# Nanobody mutations against a bacterial peroxiredoxin

A positively charged lysine sits on a strand of the target, a bacterial peroxiredoxin, in a site formed mostly by loops. Each design below mutates a nanobody facing this site and is compared with the current lead, the best design so far. The structures are computed and every verdict on binding is inferred from them, with nothing measured.

Target: MNNKLGILVSSDRHIDHLIGITKAAYRAGKKVTIFLTNRAVLLTKNKKFTELEGLCHISLCSLCMESFKVDKPVPIVNEKDFGTQMRNVVIMKECDRYIVL

Starting nanobody and first lead: DVQLVESGGGLVQPGGSLRLSCAASGFTFSEYAMSWFRQAPGKEREFIGAINWNGSRIYYAVSEKGRFTISRDNSKNTLYLQMNSLRPEDTAVYYCAADPGFNPNGPPDFYDYWGQGTLVTVSS

Predicted structure:
Amino acid sequence: MNNKLGILVSSDRHIDHLIGITKAAYRAGKKVTIFLTNRAVLLTKNKKFTELEGLCHISLCSLCMESFKVDKPVPIVNEKDFGTQMRNVVIMKECDRYIVL
Amino acid sequence: DVQLVESGGGLVQPGGSLRLSCAASGFTFSEYAMSWFRQAPGKEREFIGAINWNGSRIYYAVSEKGRFTISRDNSKNTLYLQMNSLRPEDTAVYYCAADPGFNPNGPPDFYDYWGQGTLVTVSS
Repeated sequence: MNNKLGILVSSDRHIDHLIGITKAAYRAGKKVTIFLTNRAVLLTKNKKFTELEGLCHISLCSLCMESFKVDKPVPIVNEKDFGTQMRNVVIMKECDRYIVL
Repeated sequence: DVQLVESGGGLVQPGGSLRLSCAASGFTFSEYAMSWFRQAPGKEREFIGAINWNGSRIYYAVSEKGRFTISRDNSKNTLYLQMNSLRPEDTAVYYCAADPGFNPNGPPDFYDYWGQGTLVTVSS
């Protein structure tokens, strides 16, 4: 079975690539899980971020939110999914494919 | 132990209404997106609709818009499906499913947890 894709995002510069990969993976029947860390937490304020709604499960680094002064609430991310790097380790272990942006 | 238990199924006449419930236990219900599926005899499991963890987003299969309403009550750990204007073609076993992510219209293997189903029969 090859249906789970994990994506680590650490930069705020790749929103179009993230959306494109996620849409393509979803159309191909892949279950997409995304972890936002470092500057990537700023993507939650990008106007295109909501294009990801319904296509993936998004988690993010809560310490990074503080560091980059990104206020809650954020769109399409459940507050339970504000976590630590342990969330990313779980994603790496559970997914069939894992990529870094 | 995680459990999803559907109830409210039964025999109903065409044109009638029925409200299904899905009672959840063994996990934090408010952290999960929920979906309804159905399976008619001899057919593949069909997606009906999905609702995100706090109910702010609801997605329906195109064919079901206007007749079915999905809702949830996180204080009661319960998911609902209101079905109106029922037709014989709606006869099926109805299942609820749960997943931490909101992936509407995803295939059945996306979902972490499934109920055992409740039978709805629409016949005169």

Numbering runs sequentially along each chain, not by an antibody scheme. Residues belong to the nanobody unless marked as the target's.

## Serine in place of Trp53, threonine in place of Asn103

Q: Trp53 in CDR2 rests on target Ile76 and Asn78, while Asn103 in CDR3 hydrogen-bonds to the backbone of target Cys56. What do small hydroxyl side chains do here?

A: They give a poorer predicted binder, with no reliable pose. Lost aromatic packing may contribute, but neither mutation is isolated.

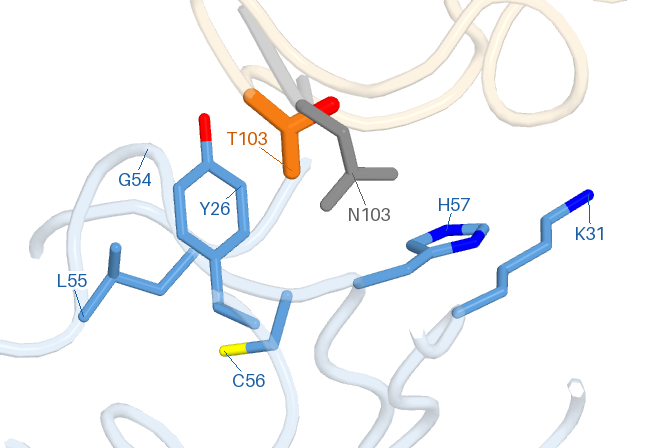
Threonine (orange) in place of Asn103 (gray), with target residues in blue, including Cys56. Throughout, dashed lines are the polar contacts of just the one model drawn; a bond that most other predictions lack is treated as absent in the text.

## Tyrosine in place of Gly101

Q: Gly101 in CDR3 grazes target His57. What happens when it gains a ring?

A: The design is a much poorer predicted binder and cannot be placed confidently. The loop may need glycine's small size or flexibility.

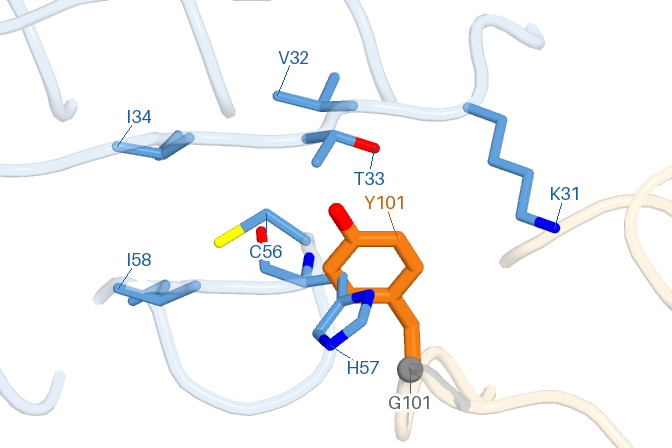
Tyrosine in place of Gly101, overlaid on the earlier pose near target Thr33 and His57.

## Tryptophan in place of Asp99, aspartate in place of Phe110

Q: In CDR3, Asp99 forms a salt bridge with target Lys31. Phe110 lies against target Gly29, Lys30 and Lys31, its backbone hydrogen-bonding to the last. Can acid and aromatic trade places?

A: A far poorer predicted binder results, without a dependable pose. Removing both charge pairing and packing around target Lys31 is a likely cause.

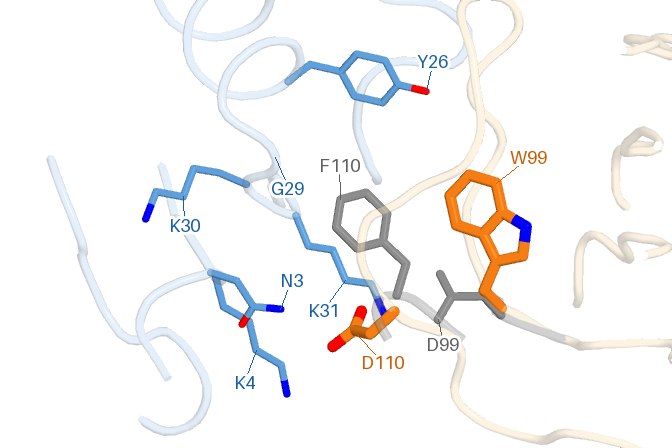
Tryptophan in place of Asp99 and aspartate in place of Phe110, overlaid on the earlier pose near target Lys31.

## Glutamine in place of Pro100, tyrosine in place of Phe110

Q: Pro100 in CDR3 brushes target His57, and Phe110 covers target Gly29 to Lys31. How do more polar replacements fare?

A: They make a much poorer predicted binder. Its pose is uncertain, so contacts cannot say which mutation matters.

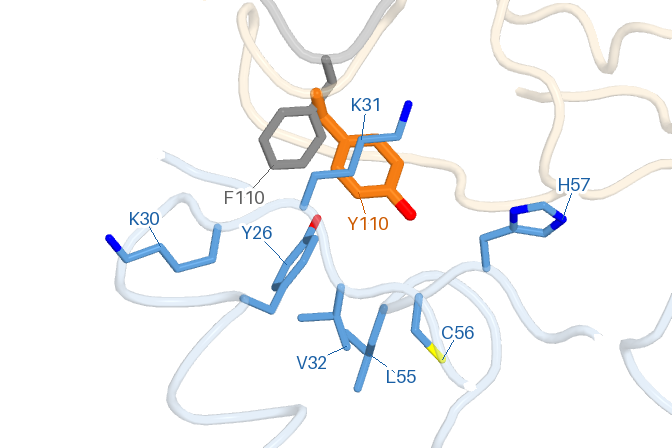
Tyrosine in place of Phe110, with target Tyr26, Lys30 and Lys31.

## Tyrosine in place of Asn103

Q: Asn103 hydrogen-bonds to the backbone of target Cys56. What does a larger, aromatic side chain do?

A: This is a far better predicted binder and becomes the current lead. Tyr103 packs against target Tyr26, Lys31, Leu55 and Cys56, and hydrogen-bonds to the target backbone at Val32 and His57. Its ring probably fills space that asparagine leaves open.

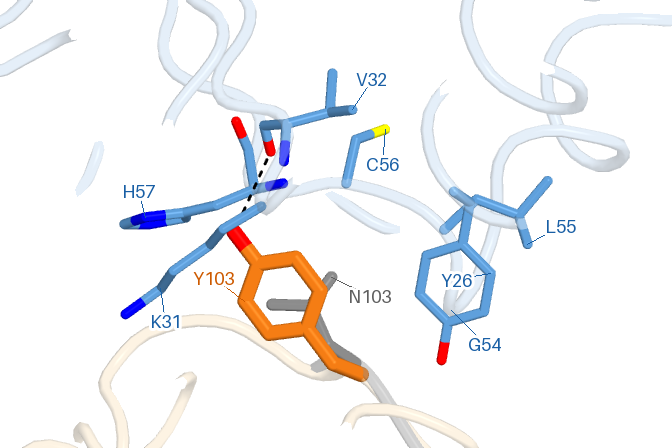
Tyrosine in place of Asn103, among target Tyr26, Lys31, Leu55 and Cys56.

## Threonine in place of Phe102

Q: Phe102 in CDR3 only skims target Gly54, Leu55 and Cys56. Does its size matter?

A: The threonine design is a poorer predicted binder. Thr102 still skims target Gly54 and Leu55, and Pro100 settles against target His57. However, Tyr103 loses its hydrogen bonds to the target backbone, and Gly106 its bond to target Tyr26. The ring may therefore support the loop's shape.

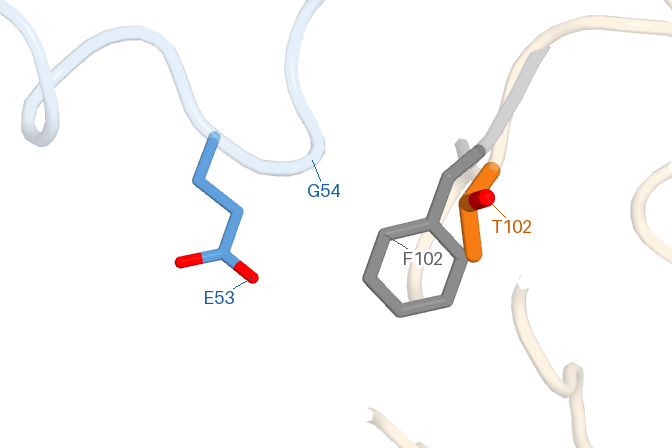
Threonine in place of Phe102, near target Glu53 and Gly54.

## Isoleucine in place of Gly106, leucine in place of Asp109

Q: In CDR3, the Gly106 backbone hydrogen-bonds to target Tyr26, and Asp109 touches target Met1. Do branched hydrophobic residues suit these spots?

A: The pair yields a much poorer predicted binder with no trustworthy pose. Isoleucine may strain a turn that glycine allows, though it is not tested alone.

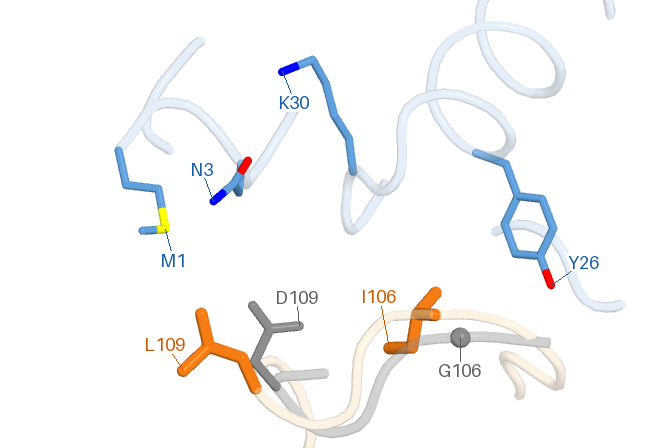
Isoleucine in place of Gly106 and leucine in place of Asp109, with target Met1 and Tyr26.

## Glutamate in place of Pro100, tyrosine in place of Phe102

Q: Pro100 lightly touches target His57 and Lys80, as Phe102 does target Gly54 to Cys56. What follows from adding a charge and a hydroxyl?

A: A better predicted binder emerges, and both mutations join the current lead. Glu100 packs against target His57 and Lys80, forming a salt bridge with the lysine, while Tyr102 keeps the same faint contacts. The charge pair is a plausible reason, but is not isolated.

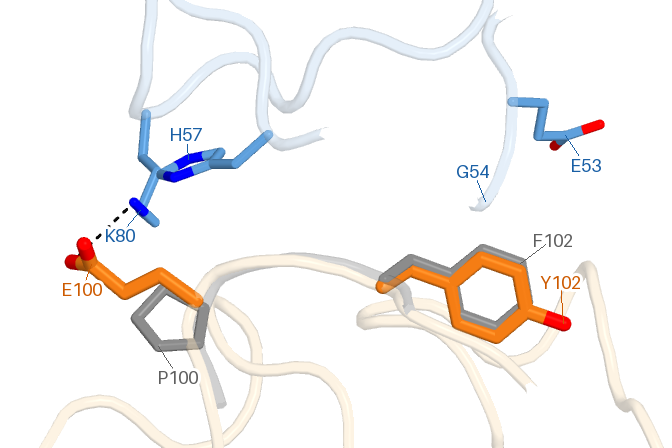
Glutamate in place of Pro100 and tyrosine in place of Phe102, with target Gly54, His57 and Lys80.

## Phenylalanine in place of Glu31, valine in place of Phe110

Q: Glu31 in CDR1 rests on target Lys80, its backbone hydrogen-bonding to target Asn78. Phe110 now covers target Tyr26 as well as Gly29 to Lys31. What if one gains a ring and the other loses it?

A: The result is a far poorer predicted binder. Phe31 keeps only the packing, and Val110 only the backbone bond. Tyr103 and Pro104 lose hydrogen bonds, and Glu100 nears the like-charged target Asp81, suggesting that CDR3 shifts unfavorably.

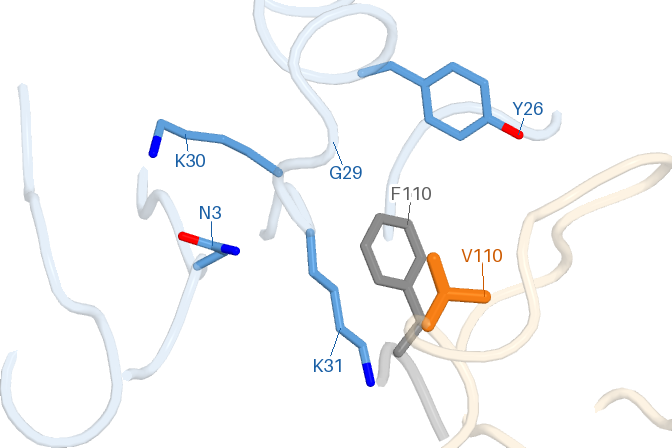
Valine in place of Phe110, beside target Tyr26 and Gly29 to Lys31.

## Proline in place of Asn105, isoleucine in place of Phe110

Q: Asn105 in CDR3 grazes target Tyr26, which Phe110 also contacts. How does the loop take a rigid residue and a branched one?

A: This design is a much poorer predicted binder, and its placement is unresolved. Proline may distort the loop, or isoleucine may fail to replace a flat ring.

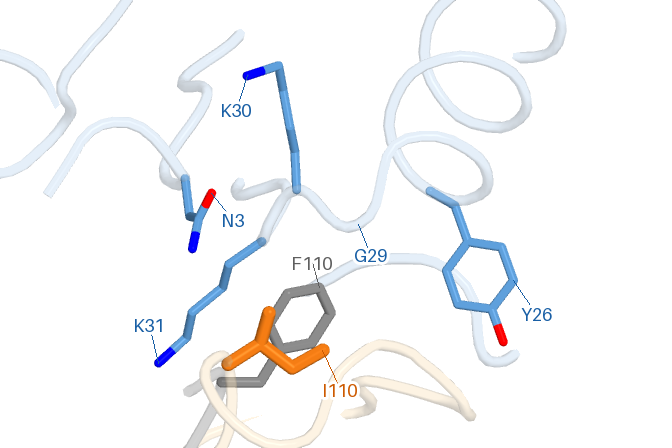
Isoleucine in place of Phe110, beside target Tyr26 and Lys31.

## Tyrosine in place of Trp53, leucine in place of Asn105

Q: Trp53 spans target Ile76 and Asn78, while Asn105 brushes target Tyr26. What do a smaller aromatic and a nonpolar side chain change?

A: They produce a far poorer predicted binder. Tyr53 retains target Asn78 but loses Ile76, and Leu105 remains marginal. Tryptophan's broader surface may matter, though this modest contact change hardly explains so large a drop.

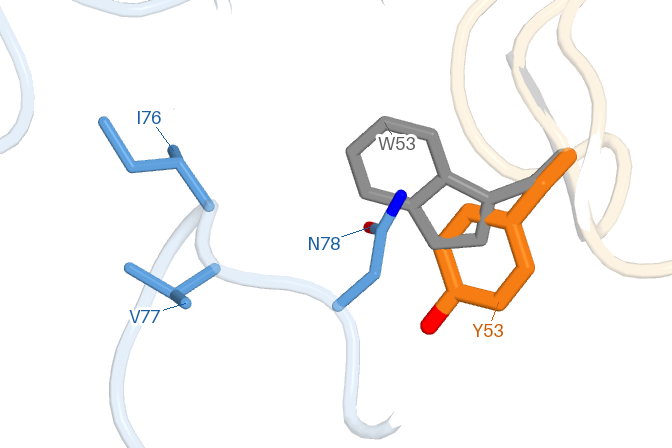
Tyrosine in place of Trp53, with target Ile76 to Asn78.

## Asparagine in place of Asp99, glycine in place of Asp109

Q: Asp99 pairs with target Lys31, while Asp109 touches target Met1 and hydrogen-bonds to target Asn3. What happens without these acids?

A: The design is a poorer predicted binder. Asn99 trades the salt bridge for a hydrogen bond, Gly109 scarcely reaches target Asn3, and Tyr103 takes over packing against target His57 from Glu100. Reduced charge attraction or the missing side chain could be responsible.

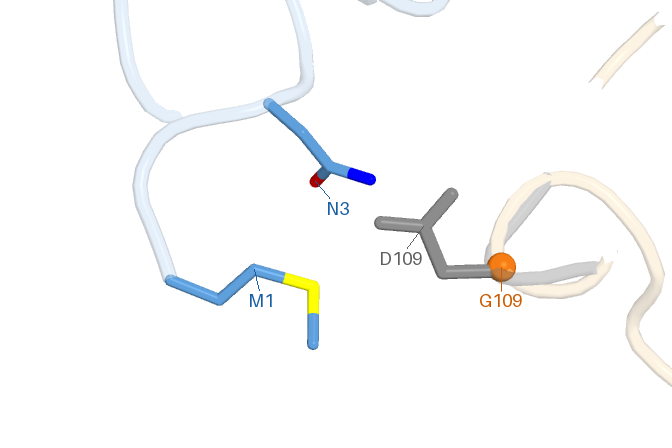
Glycine in place of Asp109, near target Met1 and Asn3.

## Serine in place of Trp53, asparagine in place of Arg57

Q: In CDR2, Trp53 covers target Ile76 and Asn78, and Arg57 forms a salt bridge with target Glu53. How do short, neutral replacements compare?

A: They give a much poorer predicted binder. Ser53 hydrogen-bonds to target Asn78, and Asn57 hardly meets target Glu53. The new bond apparently cannot offset the lost packing and charge pair.

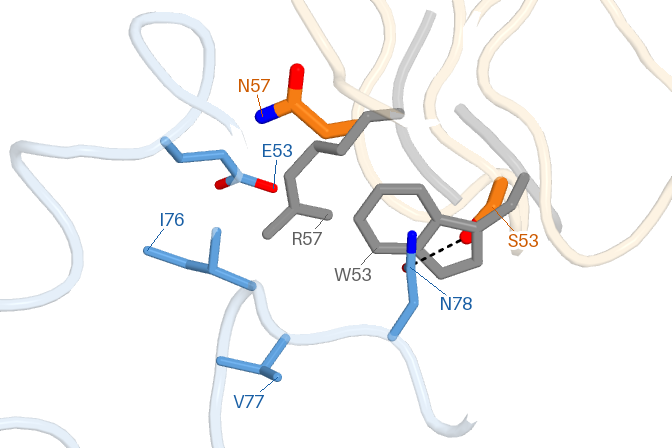
Serine in place of Trp53 and asparagine in place of Arg57, with target Glu53, Ile76 and Asn78.

## Arginine in place of Glu31, tyrosine in place of Phe110

Q: Glu31 contacts target Asn78 and Lys80, and Phe110 covers target Tyr26 and Gly29 to Lys31. What do a reversed charge and an added hydroxyl bring?

A: The outcome is a far poorer predicted binder. Tyr110 keeps the old contacts and adds a hydrogen bond to the backbone of target Lys30. Arg31 stays against target Lys80 but loses the bond to target Asn78, and Glu100 stops packing against that lysine. Repulsion between positive charges is plausible, although Tyr110 may also contribute.

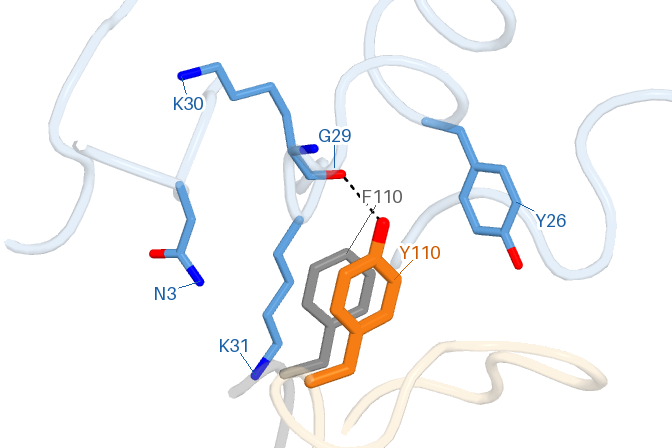
Tyrosine in place of Phe110, beside target Gly29 to Lys31.

## Phenylalanine in place of Tyr103, tyrosine in place of Asp109

Q: Tyr103 hydrogen-bonds to the target backbone at Val32 and His57, while Asp109 meets target Met1 and Asn3. What if the first sheds its hydroxyl and the second turns aromatic?

A: This better predicted binder becomes the current lead. Phe103 loses those bonds but packs against target Lys31, Leu55, Cys56 and His57. Tyr109 lies against target Asn3 and Gly29, hydrogen-bonding to the glycine's backbone. The ring at 103 seems to matter more than its hydroxyl, though neither mutation earns sole credit.

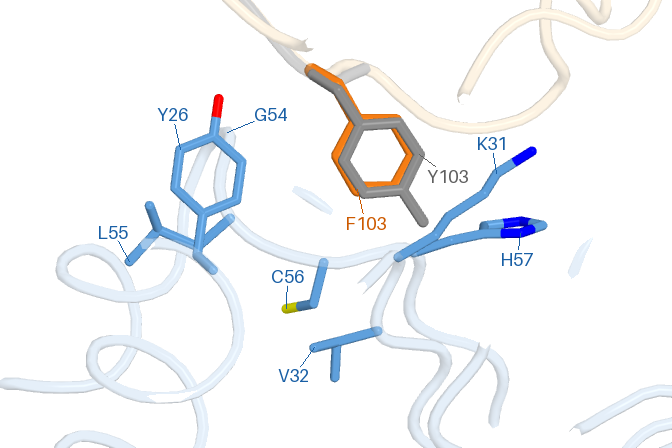
Phenylalanine in place of Tyr103, among target Lys31 and Leu55 to His57.

## Asparagine in place of Phe103, methionine in place of Phe110

Q: Both rings pack against target Lys31 and nearby residues. Can an amide and a flexible chain stand in?

A: They make a much poorer predicted binder, lacking a reliable pose. The loss of aromatic packing is the likely reason.

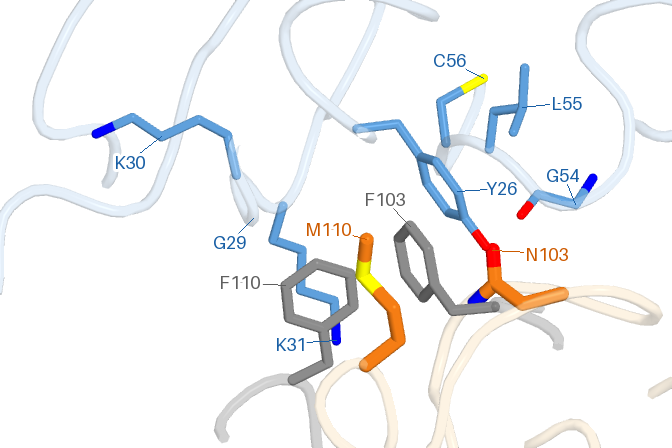
Asparagine in place of Phe103 and methionine in place of Phe110, with target Tyr26, Lys31 and Cys56.

## What the predictions favor

The best design carries Glu100, Tyr102, Phe103 and Tyr109, and is a far better predicted binder than the start, with a confidently modelled interface.

Final nanobody: DVQLVESGGGLVQPGGSLRLSCAASGFTFSEYAMSWFRQAPGKEREFIGAINWNGSRIYYAVSEKGRFTISRDNSKNTLYLQMNSLRPEDTAVYYCAADEGYFPNGPPYFYDYWGQGTLVTVSS

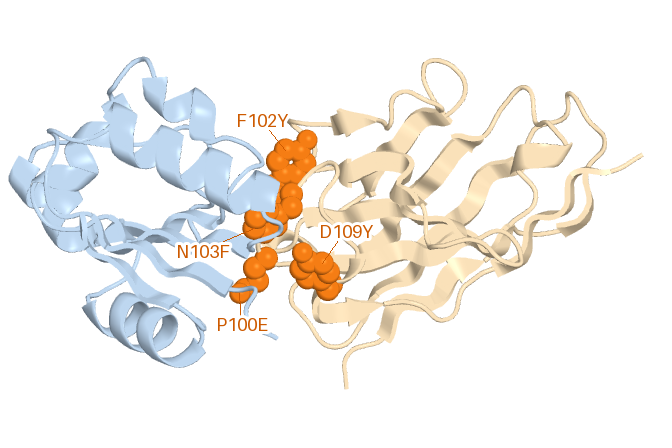
The final complex, with the target pale blue, the nanobody pale orange and side chains that differ from the start as orange spheres.

The predictions favor aromatic rings at nanobody positions 103 and 110 around target Lys31, supported by rings at 102 and 109, with tryptophan at 53 over target Ile76 and Asn78. They also favor complementary charges: Asp99 and Asp112 for target Lys31, Glu100 for target Lys80, and Arg57 for target Glu53.

They disfavor bulk at Gly101 and shrinking Phe102. On the less certain evidence of paired mutations, they also argue against replacing Glu31, Trp53, Asn105, Gly106 or Phe110, even with tyrosine at the aromatic positions, and against neutralizing Arg57 or Asp99.